# Designing a minibinder against a Staphylococcus ComEC/Rec2 protein

The target is a ComEC/Rec2 family competence protein from Staphylococcus, possibly a single domain of it. Its binding site consists mostly of β-strands and neighbouring loops.

Target sequence: NTDINLDECSIQLLDAAIITSDDKNEHSIITLINYKQYQLLLMADATIRNEQLLLQRYNLKNIDVLKVGHHGSITSSSGEFIASIKPKISVISASKNNRYQFPASQVVSRLAKSSDKIYNTAQHGAITIVFDAQMKTSVEKS

Starting minibinder, 63 residues: QLFSGDRLIIRFNDDDSTIILYIDGNTLYLYRRDDKDDKDKDKDDKDKDKLLLRLPFGDDDDN

The two are predicted to dock like this:
Amino acid sequence: NTDINLDECSIQLLDAAIITSDDKNEHSIITLINYKQYQLLLMADATIRNEQLLLQRYNLKNIDVLKVGHHGSITSSSGEFIASIKPKISVISASKNNRYQFPASQVVSRLAKSSDKIYNTAQHGAITIVFDAQMKTSVEKS
Amino acid sequence: QLFSGDRLIIRFNDDDSTIILYIDGNTLYLYRRDDKDDKDKDKDDKDKDKLLLRLPFGDDDDN
Repeated sequence: NTDINLDECSIQLLDAAIITSDDKNEHSIITLINYKQYQLLLMADATIRNEQLLLQRYNLKNIDVLKVGHHGSITSSSGEFIASIKPKISVISASKNNRYQFPASQVVSRLAKSSDKIYNTAQHGAITIVFDAQMKTSVEKS
Repeated sequence: QLFSGDRLIIRFNDDDSTIILYIDGNTLYLYRRDDKDDKDKDKDDKDKDKLLLRLPFGDDDDN
């Protein structure tokens, strides 16, 4: 567990990797970013097993932006995890030419139960999320 | 073929400054922009942004 503090931004590397796993996705480093009252959670390629450790070890609530694990693979984003962290905005990083056809429809359905907005970079291009001083959020698409 | 699927940019706009997170693949870049009004300036945004942190956070992307 590593904390890096720069100005009003806190970056925590959460301890949920399973380094003994044969699945390299489970070695993923999960990052929690805090800026003022905003929380962003970056799941890298983490799996449901990593999610279970996260929930066991940390009290993650009210996530403003979730970068969805493993491009929206069904191996990630369990219903329990999404219902617990309740992300307001979910961002899925996927390529238009992605051979595995991520994200899985099941993952999108789970995210839709909690998130106000779901963005997919394969459909929207690069995504810019702006948090202004009045606590208003806007999204720019390229 | 060009691949752009892992780009997420987060801008935290405060009164006199902006914190910018670029998430490109499995690398986090944190910048601070000390710019009160960038819409009137003919300047490159990258030249005015001060890199505060570069943090690889995903699986290995080295050779």

All structures and binding effects described here are computed predictions; none is measured. Mutations are always in the binder, and each mutant is compared with the baseline, the best design so far. Mutations carry forward only when the mutant beats it.

## The first strand and the surrounding hydrophobic face

Problem: How is predicted binding affected by R7D, L8G and F57L together?

Solution: Negatively, and the mutant cannot be placed reliably. In the baseline, binder Arg7 only grazes the target, Phe57 lies against target Leu42 and Ala44, and binder Leu8 nestles among target Lys67, Val91, Ile127 and Ile129. Glycine removes that leucine side chain and makes strands more flexible, so L8G is a plausible culprit, though it is not tested alone.

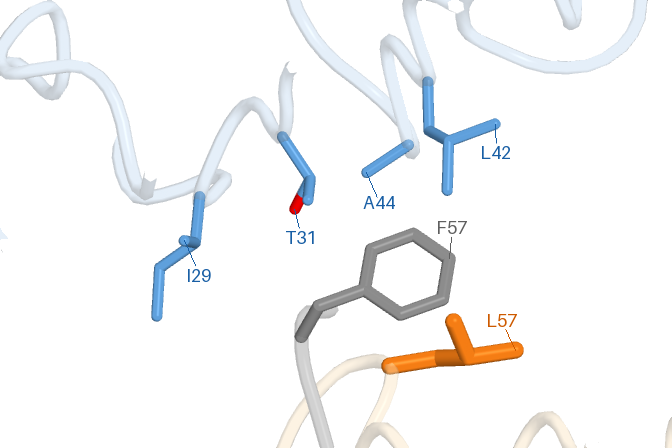
F57L near target Ile29, Thr31, Leu42 and Ala44, with the mutant overlaid on the baseline pose, the old side chain gray, the new one orange and target residues blue. Throughout, dashed lines are the polar contacts of just the one model drawn; the text goes by what most predictions agree on, which may be fewer bonds.

Problem: Is the L28A mutant predicted to outperform the baseline at binding?

Solution: No, it underperforms. Leu28, on the binder's third strand, rests against target Ile33. Alanine is probably too short to fill that hydrophobic space, and no dependable pose emerges.

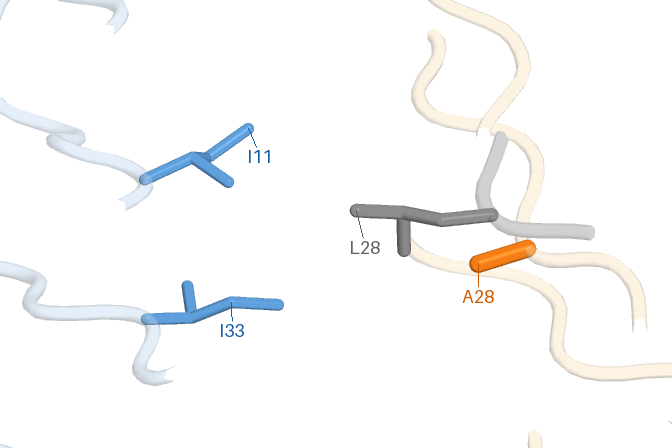
L28A beside target Ile11 and Ile33.

Problem: If the baseline acquires F12Q, which way is binding expected to move?

Solution: Downward, most likely. Phe12, on the binder's first strand, sits among target Tyr35, Tyr38, Leu40 and Phe131. Polar glutamine seems a poor substitute in this largely aromatic cluster, and the mutant's placement is uncertain.

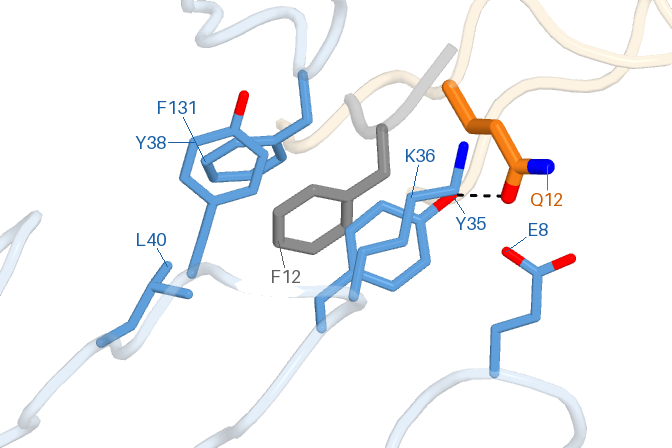
F12Q with target residues including Tyr35, Tyr38, Leu40 and Phe131.

Problem: How do G5L, N13M and D59H affect modelled binding?

Solution: Negatively. The backbone of binder loop residue Gly5 hydrogen-bonds to target Ala94 and Thr121, and that of first-strand Asn13 to target Phe131. Binder loop residue Asp59 lies near the like charge of target Asp45. Leucine might restrict a loop shape that glycine allows, but without a trustworthy pose the cause remains open.

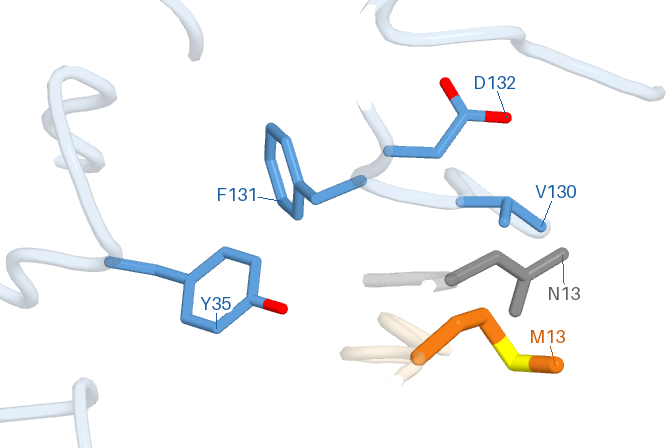
N13M beside target Tyr35, Val130, Phe131 and Asp132.

Problem: Does the mutant with Q1T, I9D and F57V beat the baseline in predicted binding?

Solution: No, they perform alike. Like Ile9, binder Asp9 pairs its backbone with target Ile127 and Ile129 and leans on target Thr128, suggesting that the backbone matters most here. Binder Val57 gives up phenylalanine's packing and only skims target Ile29, Thr31 and Ala44. The binder's terminal Thr1 brushes target Ser95, while its Leu8 loses target Val91.

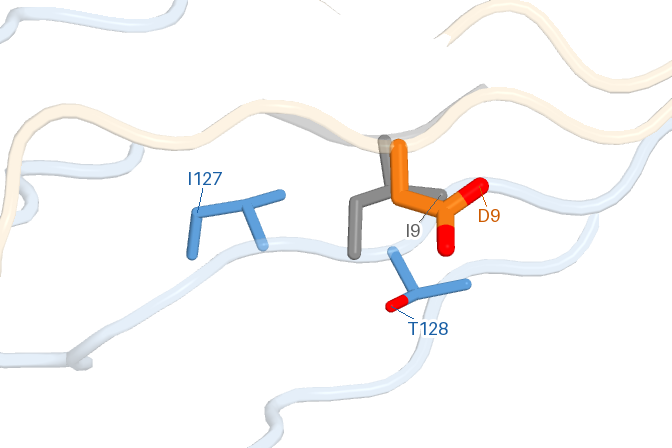
I9D beside target Ile127 and Thr128.

Problem: With I10Y added to the baseline, where would predicted binding go?

Solution: Most likely down. Binder Ile10 points from the first strand toward target Leu40, Ile129 and Phe131. Tyrosine's bulk and polar hydroxyl probably fit this greasy pocket badly, and the mutant finds no convincing pose.

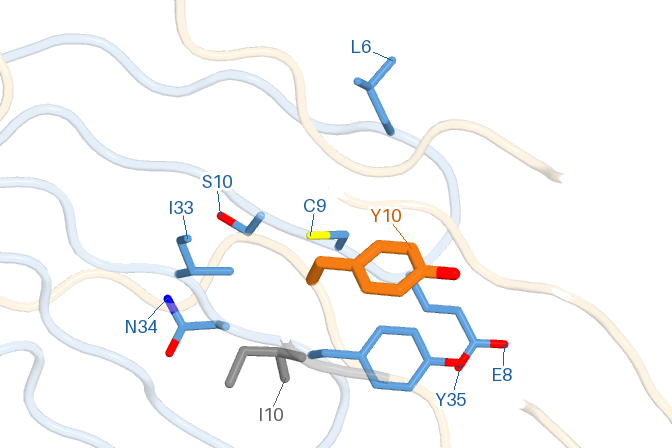
I10Y overlaid on the baseline pose, with target residues including Leu6, Cys9, Ile33 and Tyr35.

## The loops and the sheet they flank

Problem: How is computed binding affected by D14E, L21F and L52N?

Solution: It isn't, really. Binder loop residue Glu14 keeps aspartate's salt bridge to target Lys36 and adds packing and a hydrogen bond with target Tyr35. On the binder's second strand, Phe21 retains target Ile33 and also reaches target Cys9. On its fourth, Asn52 gives up leucine's contact with target Leu6. Gains and losses may cancel.

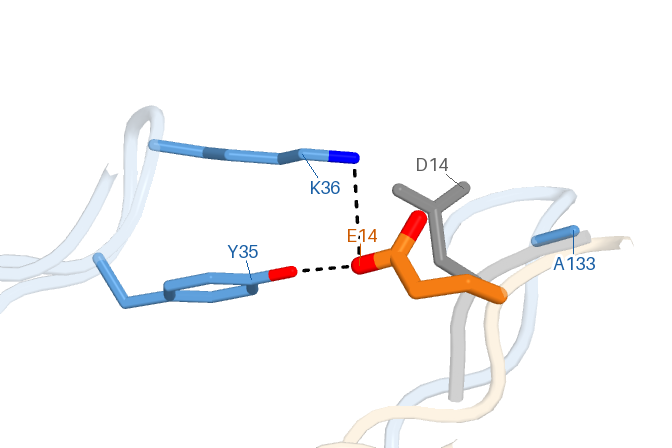
D14E beside target Tyr35, Lys36 and Ala133.

Problem: Is the mutant with only F57L expected to bind better than the baseline?

Solution: Yes, by a wide margin, and it becomes the baseline. Where binder Phe57 lies on target Leu42 and Ala44, Leu57 settles against target Ile29 and forms a backbone hydrogen bond with it. Binder Asn26 also gains packing with target Ala44 and a hydrogen bond to target Asp45. The smaller, still hydrophobic side chain seems to let the loop seat differently. The earlier setback involving F57L therefore points to the mutations accompanying it.

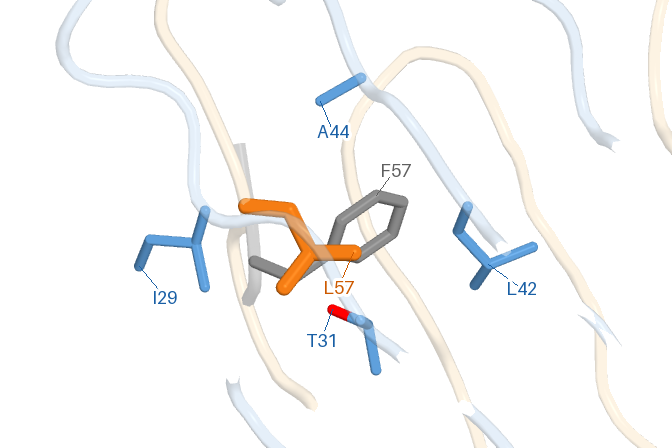
F57L beside target Ile29, Thr31, Leu42 and Ala44.

Problem: If this baseline acquires R7L, I10H and N13M, which way does predicted binding move?

Solution: Sharply downward, with no reliable pose. Binder Arg7 and Asn13 use their backbones to hold target Ile127 and Phe131, which other side chains could in principle allow. Histidine, however, puts a polar ring where binder Ile10 meets target Leu40, Ile129 and Phe131. That echoes I10Y, although I10H is not isolated.

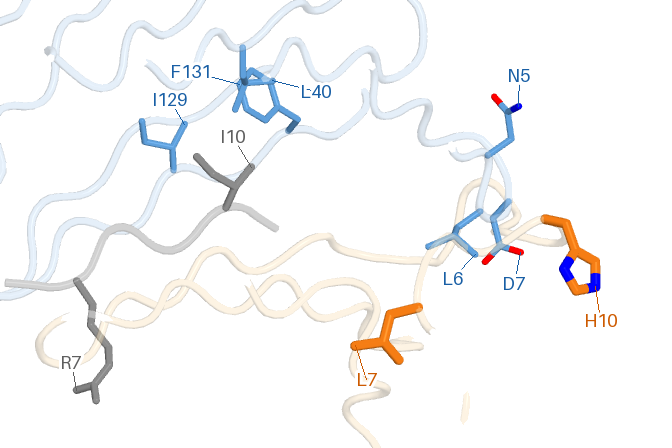
I10H and R7L overlaid on the baseline pose, with target residues including Leu6, Leu40, Ile129 and Phe131.

Problem: What do I9P, R11Q and N63K do to modelled binding?

Solution: They weaken it greatly, leaving the pose unresolved. Binder Ile9 and Arg11 pair their backbones along target Ile127, Ile129 and Phe131. Binder Arg11 also lies on target Val130, while the binder's terminal Asn63 hardly reaches target Asn97. Proline lacks the amide hydrogen needed for strand pairing, making I9P the likeliest cause.

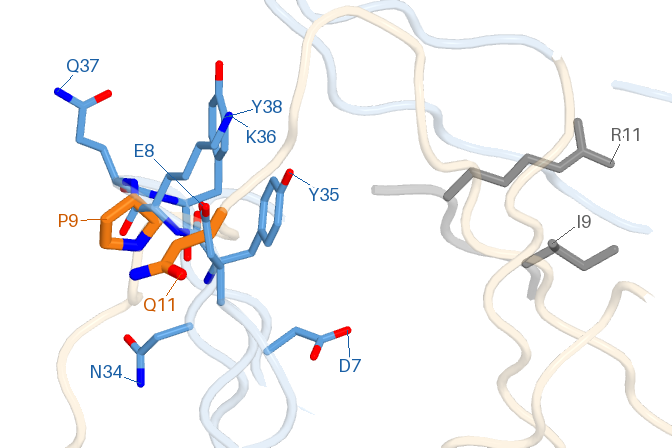
R11Q and I9P overlaid on the baseline pose, with target residues including Asp7, Glu8, Tyr35 and Lys36.

## The patch around target Ile33 and Tyr35

Problem: Does the F12W mutant outperform the baseline in computed binding?

Solution: No, it falls far short. Binder Trp12 keeps phenylalanine's contacts with target Tyr35, Leu40 and Phe131 but trades target Ile33 for Tyr38. Binder Leu28 loses target Leu42, and binder Gly5 switches its hydrogen bond from target Ala126 to Thr121. The larger ring may nudge the sheet out of position, at a cost that a new hydrogen bond from binder Asp14 to target Tyr35 does not repay.

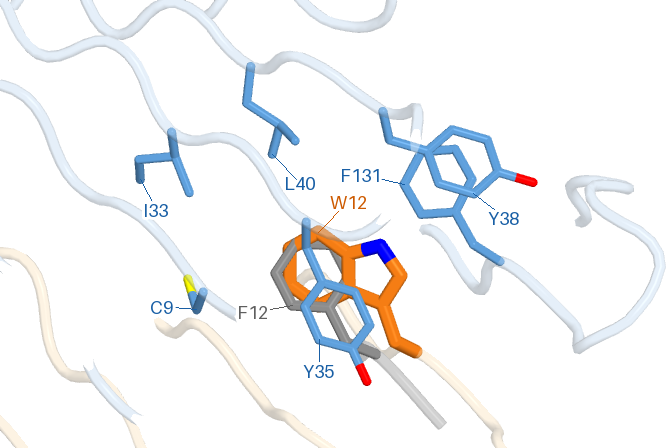
F12W among target Cys9, Ile33, Tyr35, Tyr38, Leu40 and Phe131.

Problem: Suppose the baseline takes on I19V, L21V and N26A: where is binding expected to head?

Solution: Far downward. On the binder's second strand, Val19 gains target Tyr35 and Val21 keeps target Ile33. In the following loop, Ala26 forfeits asparagine's hold on target Ala44 and Asp45. Binder Gly5, Ile10 and Leu28 also lose target Ala126, Ile129 and Leu42, respectively. Either the lost loop contacts or the shorter strand side chains could be responsible.

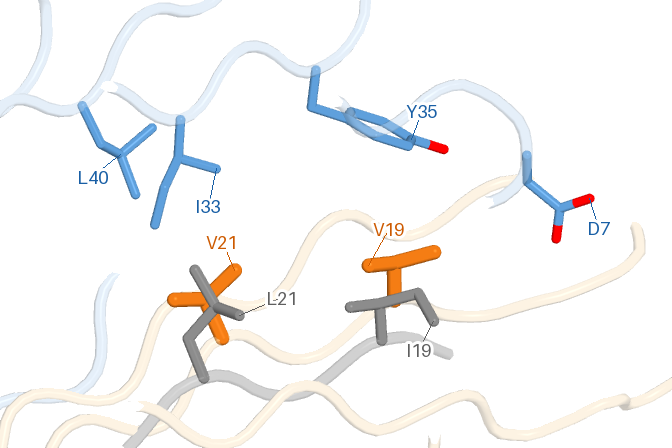
L21V and I19V beside target Asp7, Ile33, Tyr35 and Leu40.

Problem: How is predicted binding affected by F12V, D61H and D62Y?

Solution: Very negatively. Binder Val12 retains target Tyr35 and Phe131 but misses target Ile33 and Leu40, and binder Gly5 loses its bond to target Ala126. In the binder's tail, His61 removes a like charge near target Asp45, and Tyr62 newly meets target His71, Asn98, Tyr100 and Phe102. An underfilled pocket at position 12 plausibly outweighs these apparent gains.

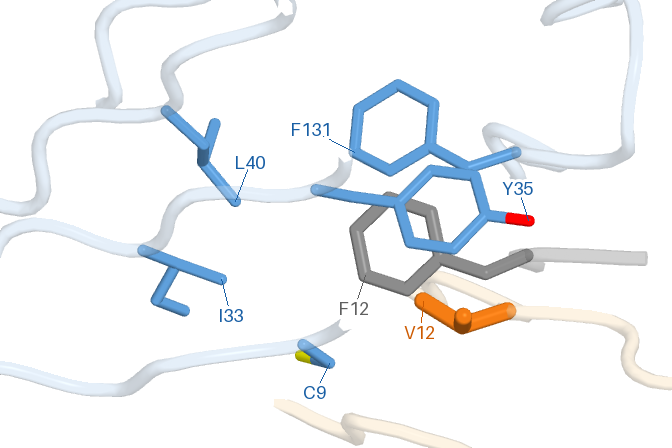
F12V among target Cys9, Ile33, Tyr35, Leu40 and Phe131.

Problem: Is the L28N mutant predicted to bind more strongly than the baseline?

Solution: No, it underperforms badly. Binder Leu28 fits against target Ile11, Ile33 and Leu42. With asparagine, the binder adopts a different pose in which this residue merely grazes target Leu6. Since the side chains are broadly similar in shape, polarity is the likely problem.

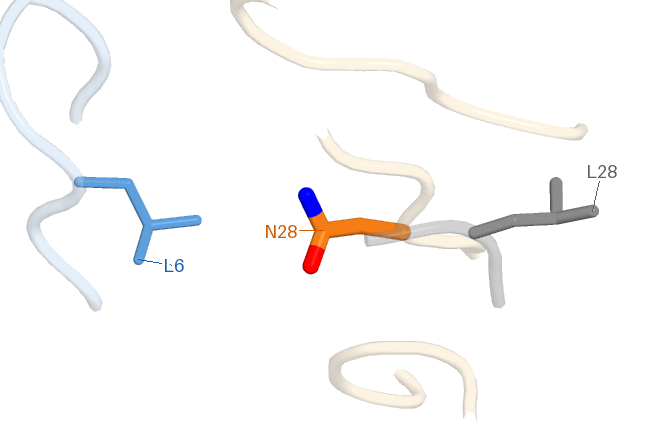
L28N near target Leu6, with the baseline binder overlaid on the mutant's pose.

## The rim of the interface

Problem: If the baseline acquires D59L, which way would modelled binding move?

Solution: Probably nowhere. Aspartate and leucine at this binder loop position both lie against target Lys24, suggesting that the contact depends little on charge.

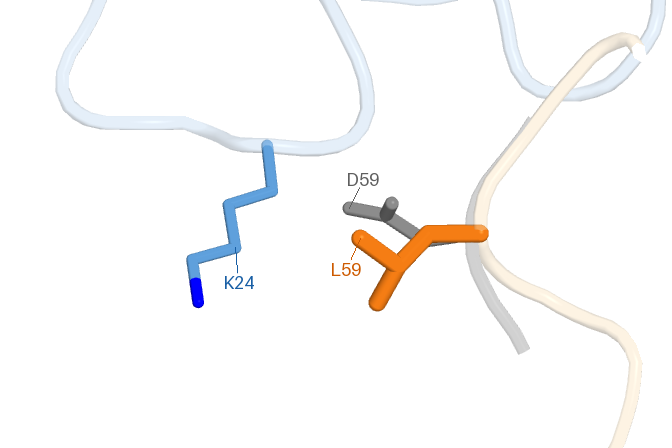
D59L beside target Lys24.

Problem: How does R7I affect computed binding?

Solution: Hardly at all. Ile7, at the start of the binder's first strand, keeps arginine's backbone hydrogen bond to target Ile127, which may explain the tolerance. Nearby, binder Asp6 gains contact with target Ser93 as binder Gly5 loses its bond to target Ala126.

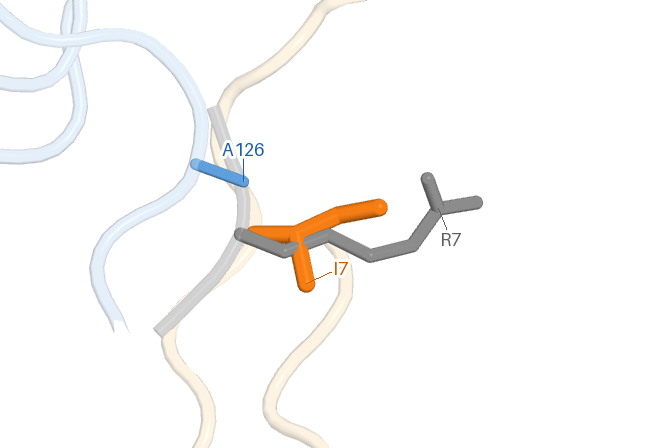
R7I beside target Ala126.

Problem: Does the mutant with R7D, D14Q and R32F outperform the baseline in predicted binding?

Solution: Yes, and it becomes the baseline. Binder Asp7 preserves the backbone bond to target Ile127. Binder Gln14 removes a negative charge near target Glu8, hydrogen-bonds to target Asp7 and rests on target Tyr35. On the binder's third strand, Phe32 exchanges arginine's salt bridge with target Asp7 for packing against target Leu6, which binder Ile19 now also reaches. Reduced repulsion and added hydrophobic cover may both help, but no single mutation can take the credit.

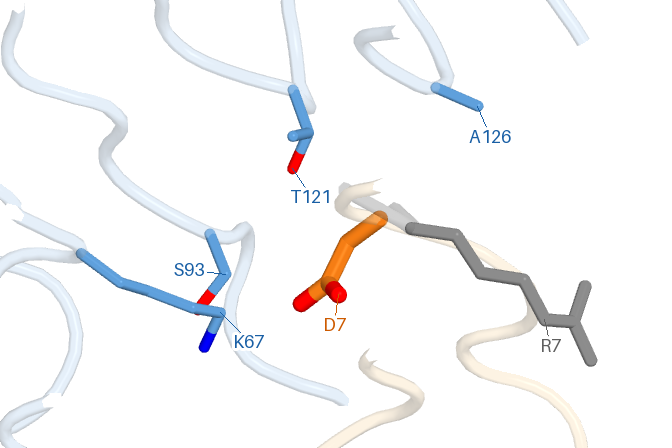
R7D beside target Lys67, Ser93, Thr121 and Ala126.

## The interface as a whole

The best design carries R7D, D14Q, R32F and F57L. It is predicted to bind far better than the starting design, with a confidently modelled interface.

Final sequence: QLFSGDDLIIRFNQDDSTIILYIDGNTLYLYFRDDKDDKDKDKDDKDKDKLLLRLPLGDDDDN

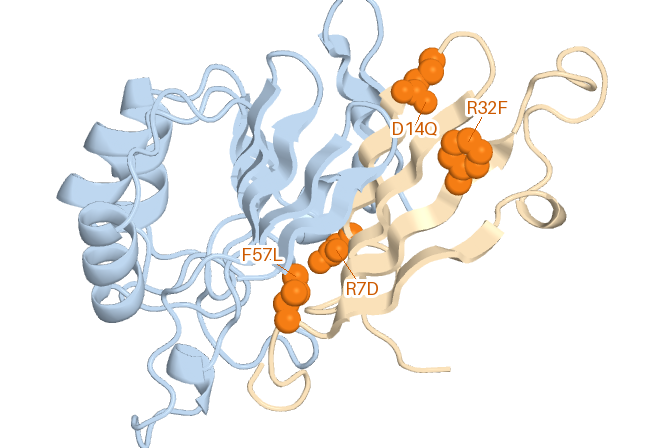
The final complex, with the target pale blue, the binder pale orange and side chains that differ from the start as orange spheres.

The predictions favor a binder strand, positions 7 to 13, whose backbone pairs along target Ile127, Ile129 and Phe131. Binder positions 7 and 9 accept side chains as different as isoleucine and aspartate. The hydrophobic face is more demanding: isoleucine is preferred at binder position 10, phenylalanine at 12 and leucine at 28, and probably leucine at 8.

Around that core, the clearest predicted gain comes from binder Leu57 against target Ile29, accompanied by binder Asn26 reaching target Ala44 and Asp45. Neutral, polar Gln14 and aromatic Phe32 are favored as a set with binder Asp7.

The predictions argue against tyrosine at binder position 10, glutamine or tryptophan at 12, and a small or polar residue at 28. On the weaker evidence of combined mutations, they also discourage glycine at 8, proline at 9, histidine at 10, valine at 12, and shortening positions 19, 21 and 26 together.